The starting design was a 91-residue helical minibinder, modelled against a death-on-curing family toxin from a Bacillota type II toxin-antitoxin system.

Target: MILYFDYLQAIKEHNNIIEQSGGLSGAKDIGKLDSVLQFIQNDYYYPTFEEKITHLVYGIAFNHPFLDGNKRSSIALGALFLKINGYDRHVVDIFLKEMENIVLITVIKKITKDELSEIIALLINELPYPEPLQLKIIEALEYYNDNFNAF

Starting design: MLSEVAEEFLAEENLKEYLLYGSERDARDTLKVIMFGDEDAEVTDRSIEIFQRLHKLLLEAMREARASGGANVEALAERFRREVEEGFREM

Co-folded model of the target and the binder:
Amino acid sequence: MILYFDYLQAIKEHNNIIEQSGGLSGAKDIGKLDSVLQFIQNDYYYPTFEEKITHLVYGIAFNHPFLDGNKRSSIALGALFLKINGYDRHVVDIFLKEMENIVLITVIKKITKDELSEIIALLINELPYPEPLQLKIIEALEYYNDNFNAF
Amino acid sequence: MLSEVAEEFLAEENLKEYLLYGSERDARDTLKVIMFGDEDAEVTDRSIEIFQRLHKLLLEAMREARASGGANVEALAERFRREVEEGFREM
Repeated sequence: MILYFDYLQAIKEHNNIIEQSGGLSGAKDIGKLDSVLQFIQNDYYYPTFEEKITHLVYGIAFNHPFLDGNKRSSIALGALFLKINGYDRHVVDIFLKEMENIVLITVIKKITKDELSEIIALLINELPYPEPLQLKIIEALEYYNDNFNAF
Repeated sequence: MLSEVAEEFLAEENLKEYLLYGSERDARDTLKVIMFGDEDAEVTDRSIEIFQRLHKLLLEAMREARASGGANVEALAERFRREVEEGFREM
């Protein structure tokens, strides 16, 4: 049985992230946030935990329901979803560490949403990336650093 | 044509509040989603150049708004909104 949190808990987690690392707190669209949180509970669209957590992260990172800190919050809310569903601290820590870069290269279209889902599934099941995927991630991060970090 | 996310970010009240209190660390990531998050958006050498320009302008607007205690934030928000709209037309 999968455990879920509501938008009030999500806002609380967002507020904690902003308090710890700065920025502007608050939701600009509670309806968008609530929509993502309700939609992942629909087993017709998201039959597996892996598909649910992928859409949770993707939905927050790309729809920007918060005024600020949407990437940070997407990753933190994904970690919360892991925690309440009994994933070990080690898995949660690896997820938090790895997803920072993975969300970045997804936004610039170097990996697809399907590949994001594959990466998340591998991380939370403690499996290595297949070599083709690993090479794609490395190339995407080099491209990102060459083109988006030059400020 | 601006995305829904871009339109929401550029709405006067949201943008003014972001210029005063938003995270400079998140500004780069926020702008990336604004410019590239749409399914149809293309990542090209040209759009990356425009991104770099808009990111610099956003940081300058944030810093200038804060240095004046918000006194010029309405003008800075309007100017930045116009720069984003011009950037989208150039892509």

Binder helix 1 lay against the target's K32, N63 and H64, and helix 2 against its L24 and D68. Helix 3 ran from the target's charged D68, K71 and R72 to its nonpolar F62, V107 and F148, while helix 4 met N147, F148 and F151.

All structures and changes in binding described here were computed, and none was checked by measurement. Each variant made one swap in the reference, the best design up to that point.

V5P put proline into helix 1, where valine had rested against the target's N63 and H64. The swap was predicted to be harmful. The variant could not be placed reliably on the target, but proline lacks a backbone amide hydrogen and may have disturbed the helix.

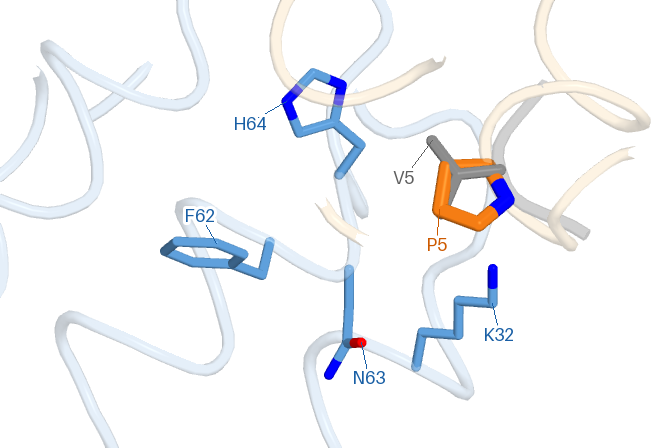
V5P, with the old side chain in gray, the new one in orange, and target residues K32, F62, N63 and H64 in blue. Each close-up shows one of several predicted models, with close polar atoms joined by dashes; some don't hold up in repeat predictions, and the text doesn't count them.

In helix 2, Y21I replaced a tyrosine that lay against the target's L24. This was predicted to be very harmful, and no dependable binding arrangement emerged. Isoleucine is also hydrophobic, but its shorter, branched shape probably could not cover the leucine as the ring had.

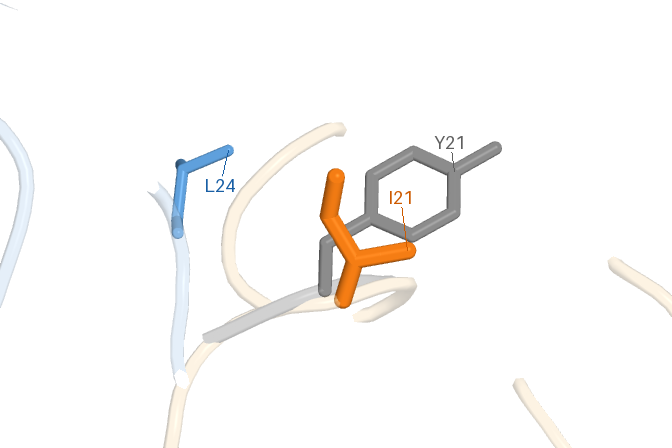
Y21I beside target residue L24.

D29L changed a helix 3 aspartate that leaned on the target's K71 and formed a salt bridge with it. The prediction was strongly harmful, with the binder's position left uncertain. Leucine is similar in shape but uncharged, so it likely left the lysine without a partner.

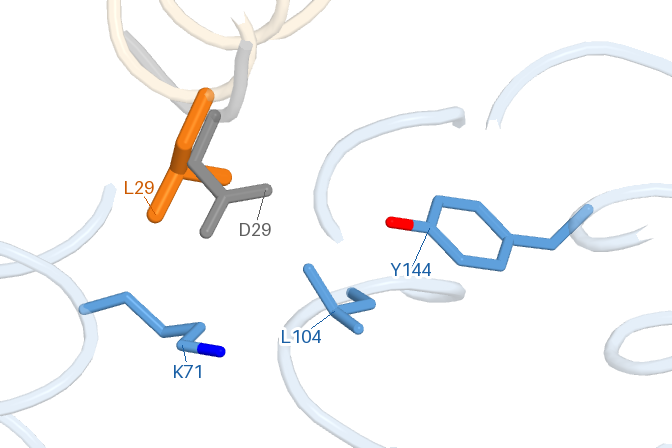
D29L with target residues K71, L104 and Y144.

V5E brought a negative charge to the valine site next to the target's N63 and H64. It was predicted to be harmful. No trustworthy model of the complex resulted, though glutamate may have been costly to strip of water where a small nonpolar group had fitted.

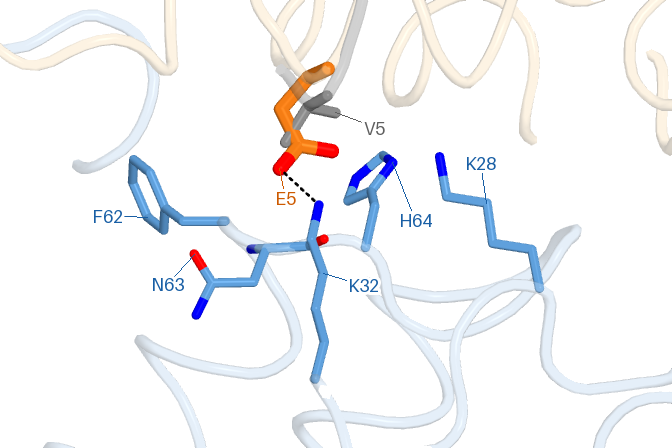
V5E among target residues K28, K32, F62, N63 and H64.

The binder's N14, in helix 2, only grazed the target's K28 and L67, and N14W made it much larger. The calculation judged this harmful and gave no secure placement. The indole ring may have been too bulky for this edge of the interface.

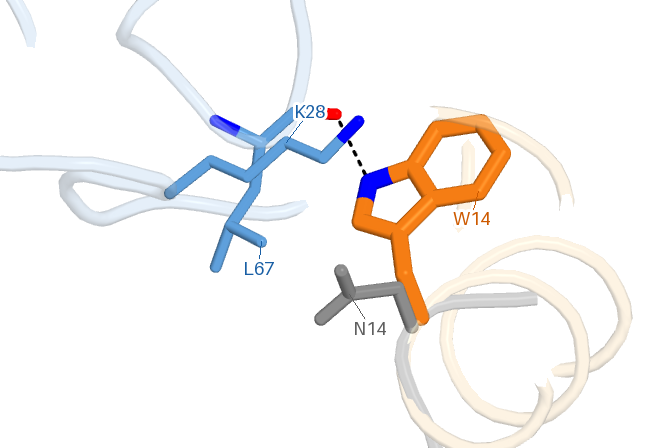
N14W near target residues K28 and L67.

V5Q set a neutral, polar side chain where valine met the target's N63 and H64. This too was predicted to be harmful, again without a reliable structure. Since glutamine fared like glutamate, charge alone seemed an unlikely cause, and the site appeared to prefer a compact, nonpolar residue that preserves the helix.

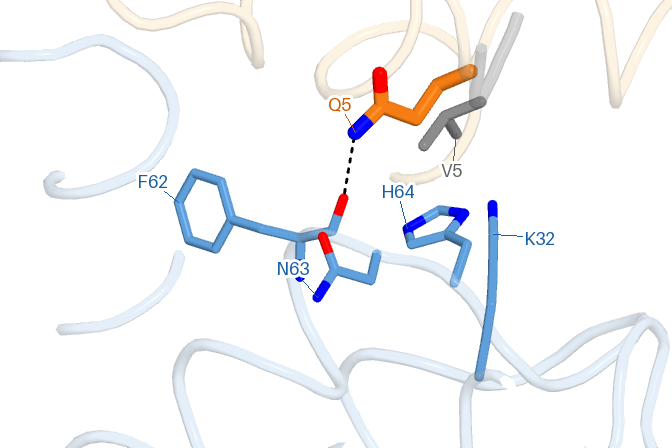
V5Q with target residues K32, F62, N63 and H64.

G22K added a side chain to the loop after helix 2, where glycine had brushed the target's G23, L24 and D68. The predicted effect was harmful. The lysine formed a salt bridge with target D68 and a hydrogen bond to the backbone of target L67, but binder Y18 shifted from D68 to L24, and binder V43 left target I108. Those changes, or the loss of glycine's backbone freedom, may have outweighed the new bonds.

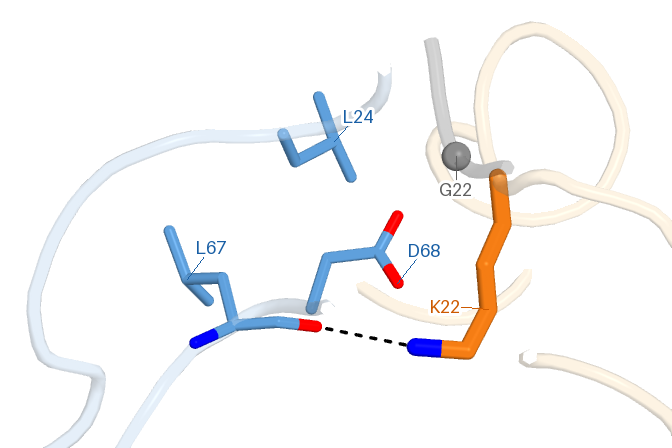
G22K beside target residues L24, L67 and D68.

R28K exchanged one positive residue for another in helix 3, where arginine had hydrogen-bonded to the target's N149. It was predicted to be helpful, and this variant became the reference. Lysine kept that bond and added one to the backbone of target F148, perhaps because its smaller tip fitted closer to the chain.

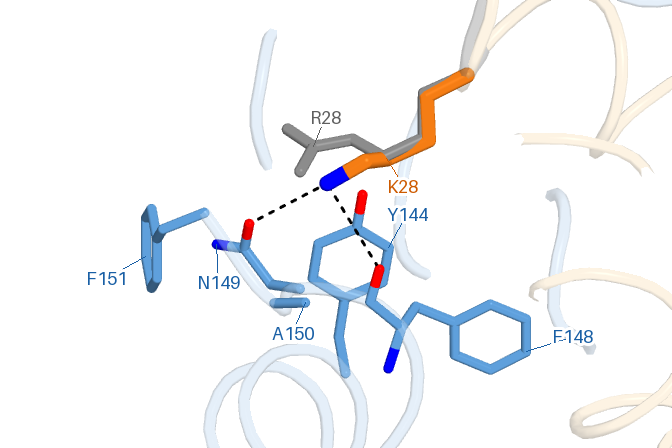
R28K with target residues Y144, F148, N149, A150 and F151.

At the end of helix 3, G37M replaced a glycine in faint contact with the target's F62 and K109. The swap was predicted to be very harmful, and the complex could not be modelled with confidence. Glycine often ends a helix in a conformation that other residues adopt poorly, so methionine may have strained the turn or simply lacked room.

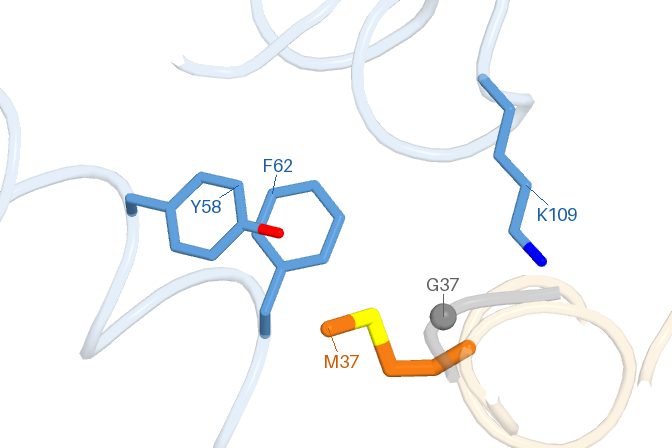
G37M near target residues Y58, F62 and K109.

F36V shrank a helix 3 residue whose ring lay on the target's F148 and whose backbone hydrogen-bonded to target K109. A strongly harmful effect was predicted. The backbone bond survived and binder A41 gained another to K109, but the ring contact vanished, as did the bond from binder K28 to the F148 backbone. Valine was probably too short to cover F148.

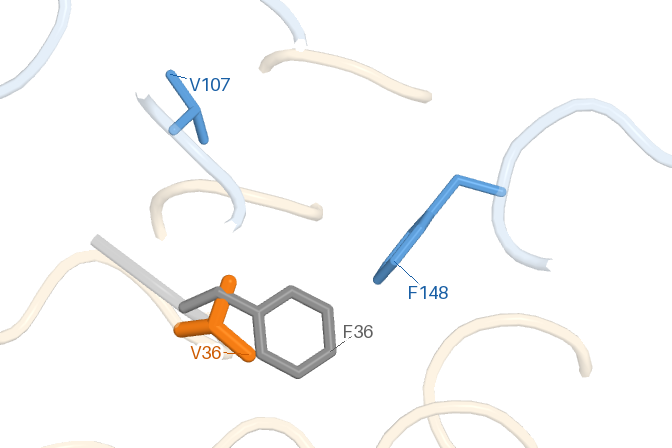
F36V with target residues V107 and F148.

E8Q neutralized a helix 1 glutamate that formed a salt bridge with the target's K32 while sitting near the like charge of target D29. It was predicted to be harmless but no real gain, and was not kept. Glutamine hydrogen-bonded to both residues, so the relief of repulsion may have balanced the lost attraction.

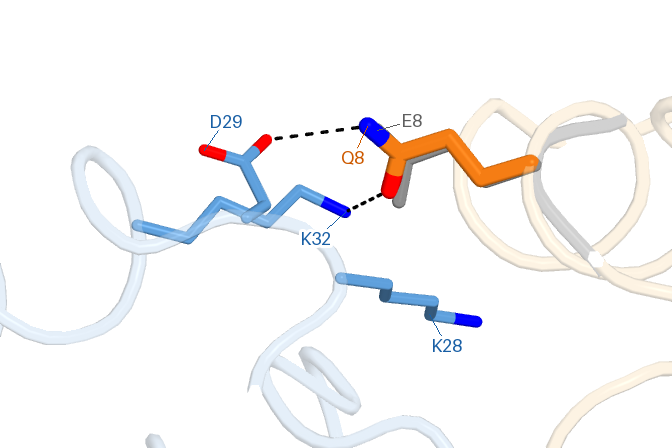
E8Q beside target residues K28, D29 and K32.

In helix 4, Q52K replaced a glutamine that hydrogen-bonded to the backbone of the target's N147. The prediction was helpful, and the swap joined R28K in the reference. Lysine gave up that bond and lay against target F151. Its long hydrocarbon stem may have suited the ring, although this trade did not clearly explain the gain.

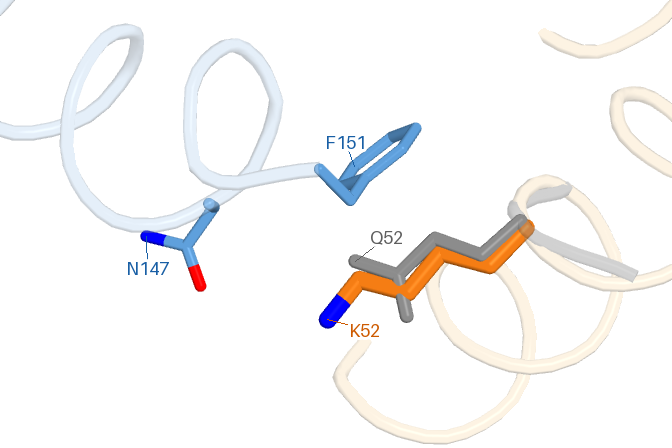
Q52K with target residues N147 and F151.

T30F put a large ring in the middle of helix 3, where threonine had nestled against the target's H64. This was predicted to be very harmful. Phenylalanine lost H64 and only skimmed target L67, while packing was lost between binder V5 and target N63, binder Y21 and target L24, and binder D29 and target K71. Binder E8 and F9 found new contacts, but the ring seemed to have pushed the interface out of register.

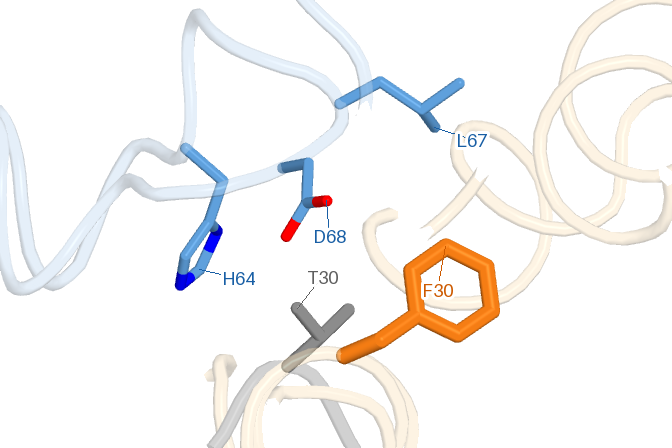
T30F among target residues H64, L67 and D68.

F36P substituted proline for the phenylalanine that covered the target's F148 and bonded through its backbone to target K109. It came out as severely harmful in the prediction, with no reliable placement. Like valine, proline removed the aromatic ring, and it may also have distorted helix 3.

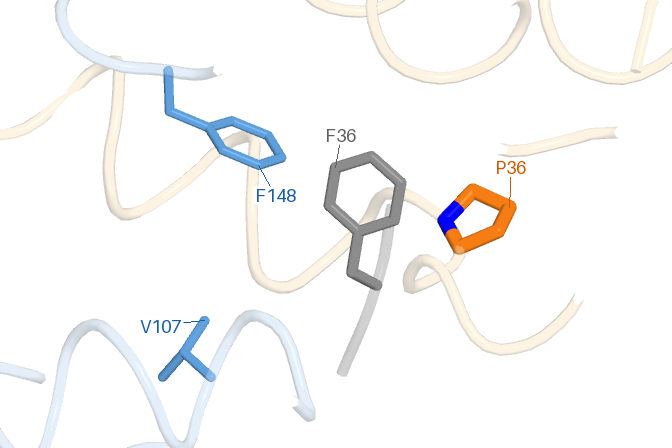
F36P beside target residues V107 and F148.

D26L removed a charge early in helix 3, where aspartate paired with the target's R72 close to the negative target D68. The swap was predicted to be very harmful. Leucine touched both residues, but the salt bridge was gone and binder Y18 lost contact with D68. Pairing with R72 apparently mattered more than easing repulsion, either here or between binder D29 and target E100.

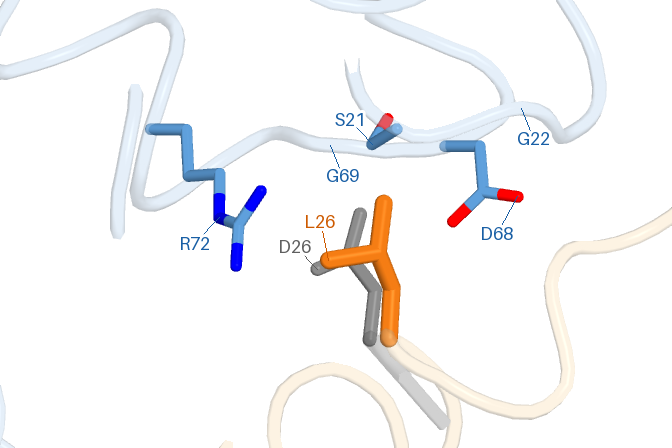
D26L with target residues S21, G22, D68, G69 and R72.

The binder's F9, in helix 1, made only slight contact with the target's K28, and F9Q turned it polar. The computed effect was strongly harmful. Glutamine hydrogen-bonded to target K28 and the backbone of target L67, yet binder T30 came away from target H64. The ring may have supported the binder's own fold, a role that new hydrogen bonds could not fill.

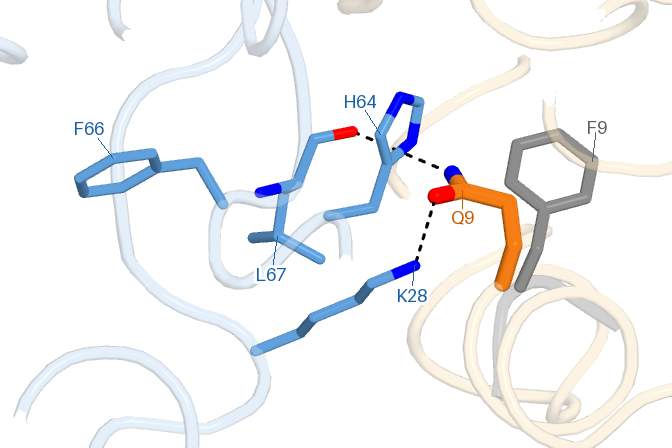
F9Q near target residues K28, H64, F66 and L67.

K32L changed a helix 3 lysine that hydrogen-bonded to the target's Y144 and lay across both Y144 and F148. It was predicted to be very helpful and was carried into the reference. Leucine stayed against F148, and binder K28 took over the bond to Y144. The likely benefit was a nonpolar side chain in hydrophobic surroundings, where a charge is costly to bury.

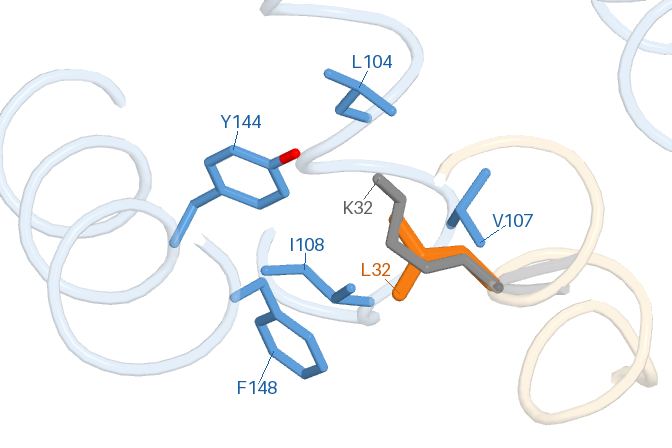
K32L among target residues L104, V107, I108, Y144 and F148.

K28W replaced the binder lysine that now hydrogen-bonded to the target's Y144, N149 and F148 backbone. The prediction was harmless, with about no change, so the reference stayed as it was. Tryptophan kept the Y144 bond and lay against target F148 and A150, while binder K52 reached F148 and the backbone of target N147. Added packing seemed to offset the lost polar contacts.

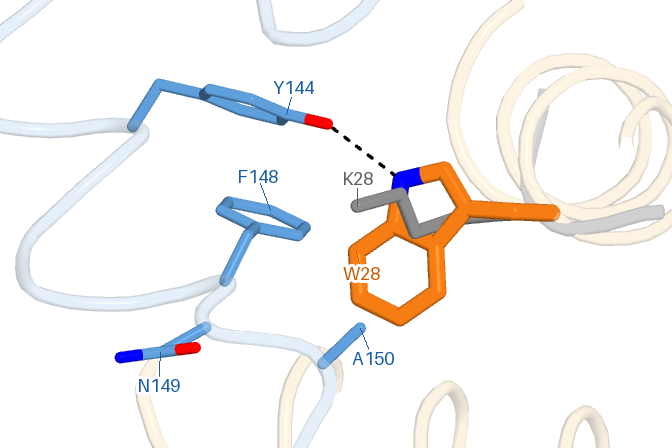
K28W with target residues Y144, F148, N149 and A150.

The best design overall combined R28K, Q52K and K32L. It was predicted to bind far better than the starting design, and its interface was modelled with confidence.

Final design: MLSEVAEEFLAEENLKEYLLYGSERDAKDTLLVIMFGDEDAEVTDRSIEIFKRLHKLLLEAMREARASGGANVEALAERFRREVEEGFREM

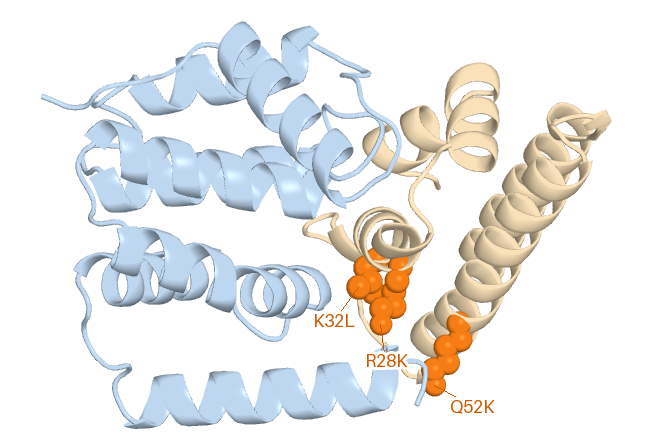
The final complex, with the target in pale blue, the binder in pale orange, and the side chains changed by R28K, K32L and Q52K as orange spheres.

The predictions favored a binder that surrounds the target's F148 with nonpolar side chains, here L32, F36, V43, I48 and F51. Leucine at binder position 32 gave the largest gain, and position 36 appeared to need its ring. Nearby, position 28 did equally well with lysine or tryptophan, both bonding to target Y144. Lysine was preferred to glutamine at 52, although it made no clear contact in the final model.

Elsewhere, the predictions favored keeping the binder's acidic D26 and D29 opposite the target's R72 and K71, its compact V5 and T30 against target H64, and its aromatic Y21 over target L24. They argued against proline in the contacting helices, leucine in place of those acids, long polar residues at position 5 and a bulky ring at 30. Light contact did not mean a position was free to change: the binder's F9, N14, G22 and G37 were each favored over the replacement tried, even when that replacement added bonds to the target.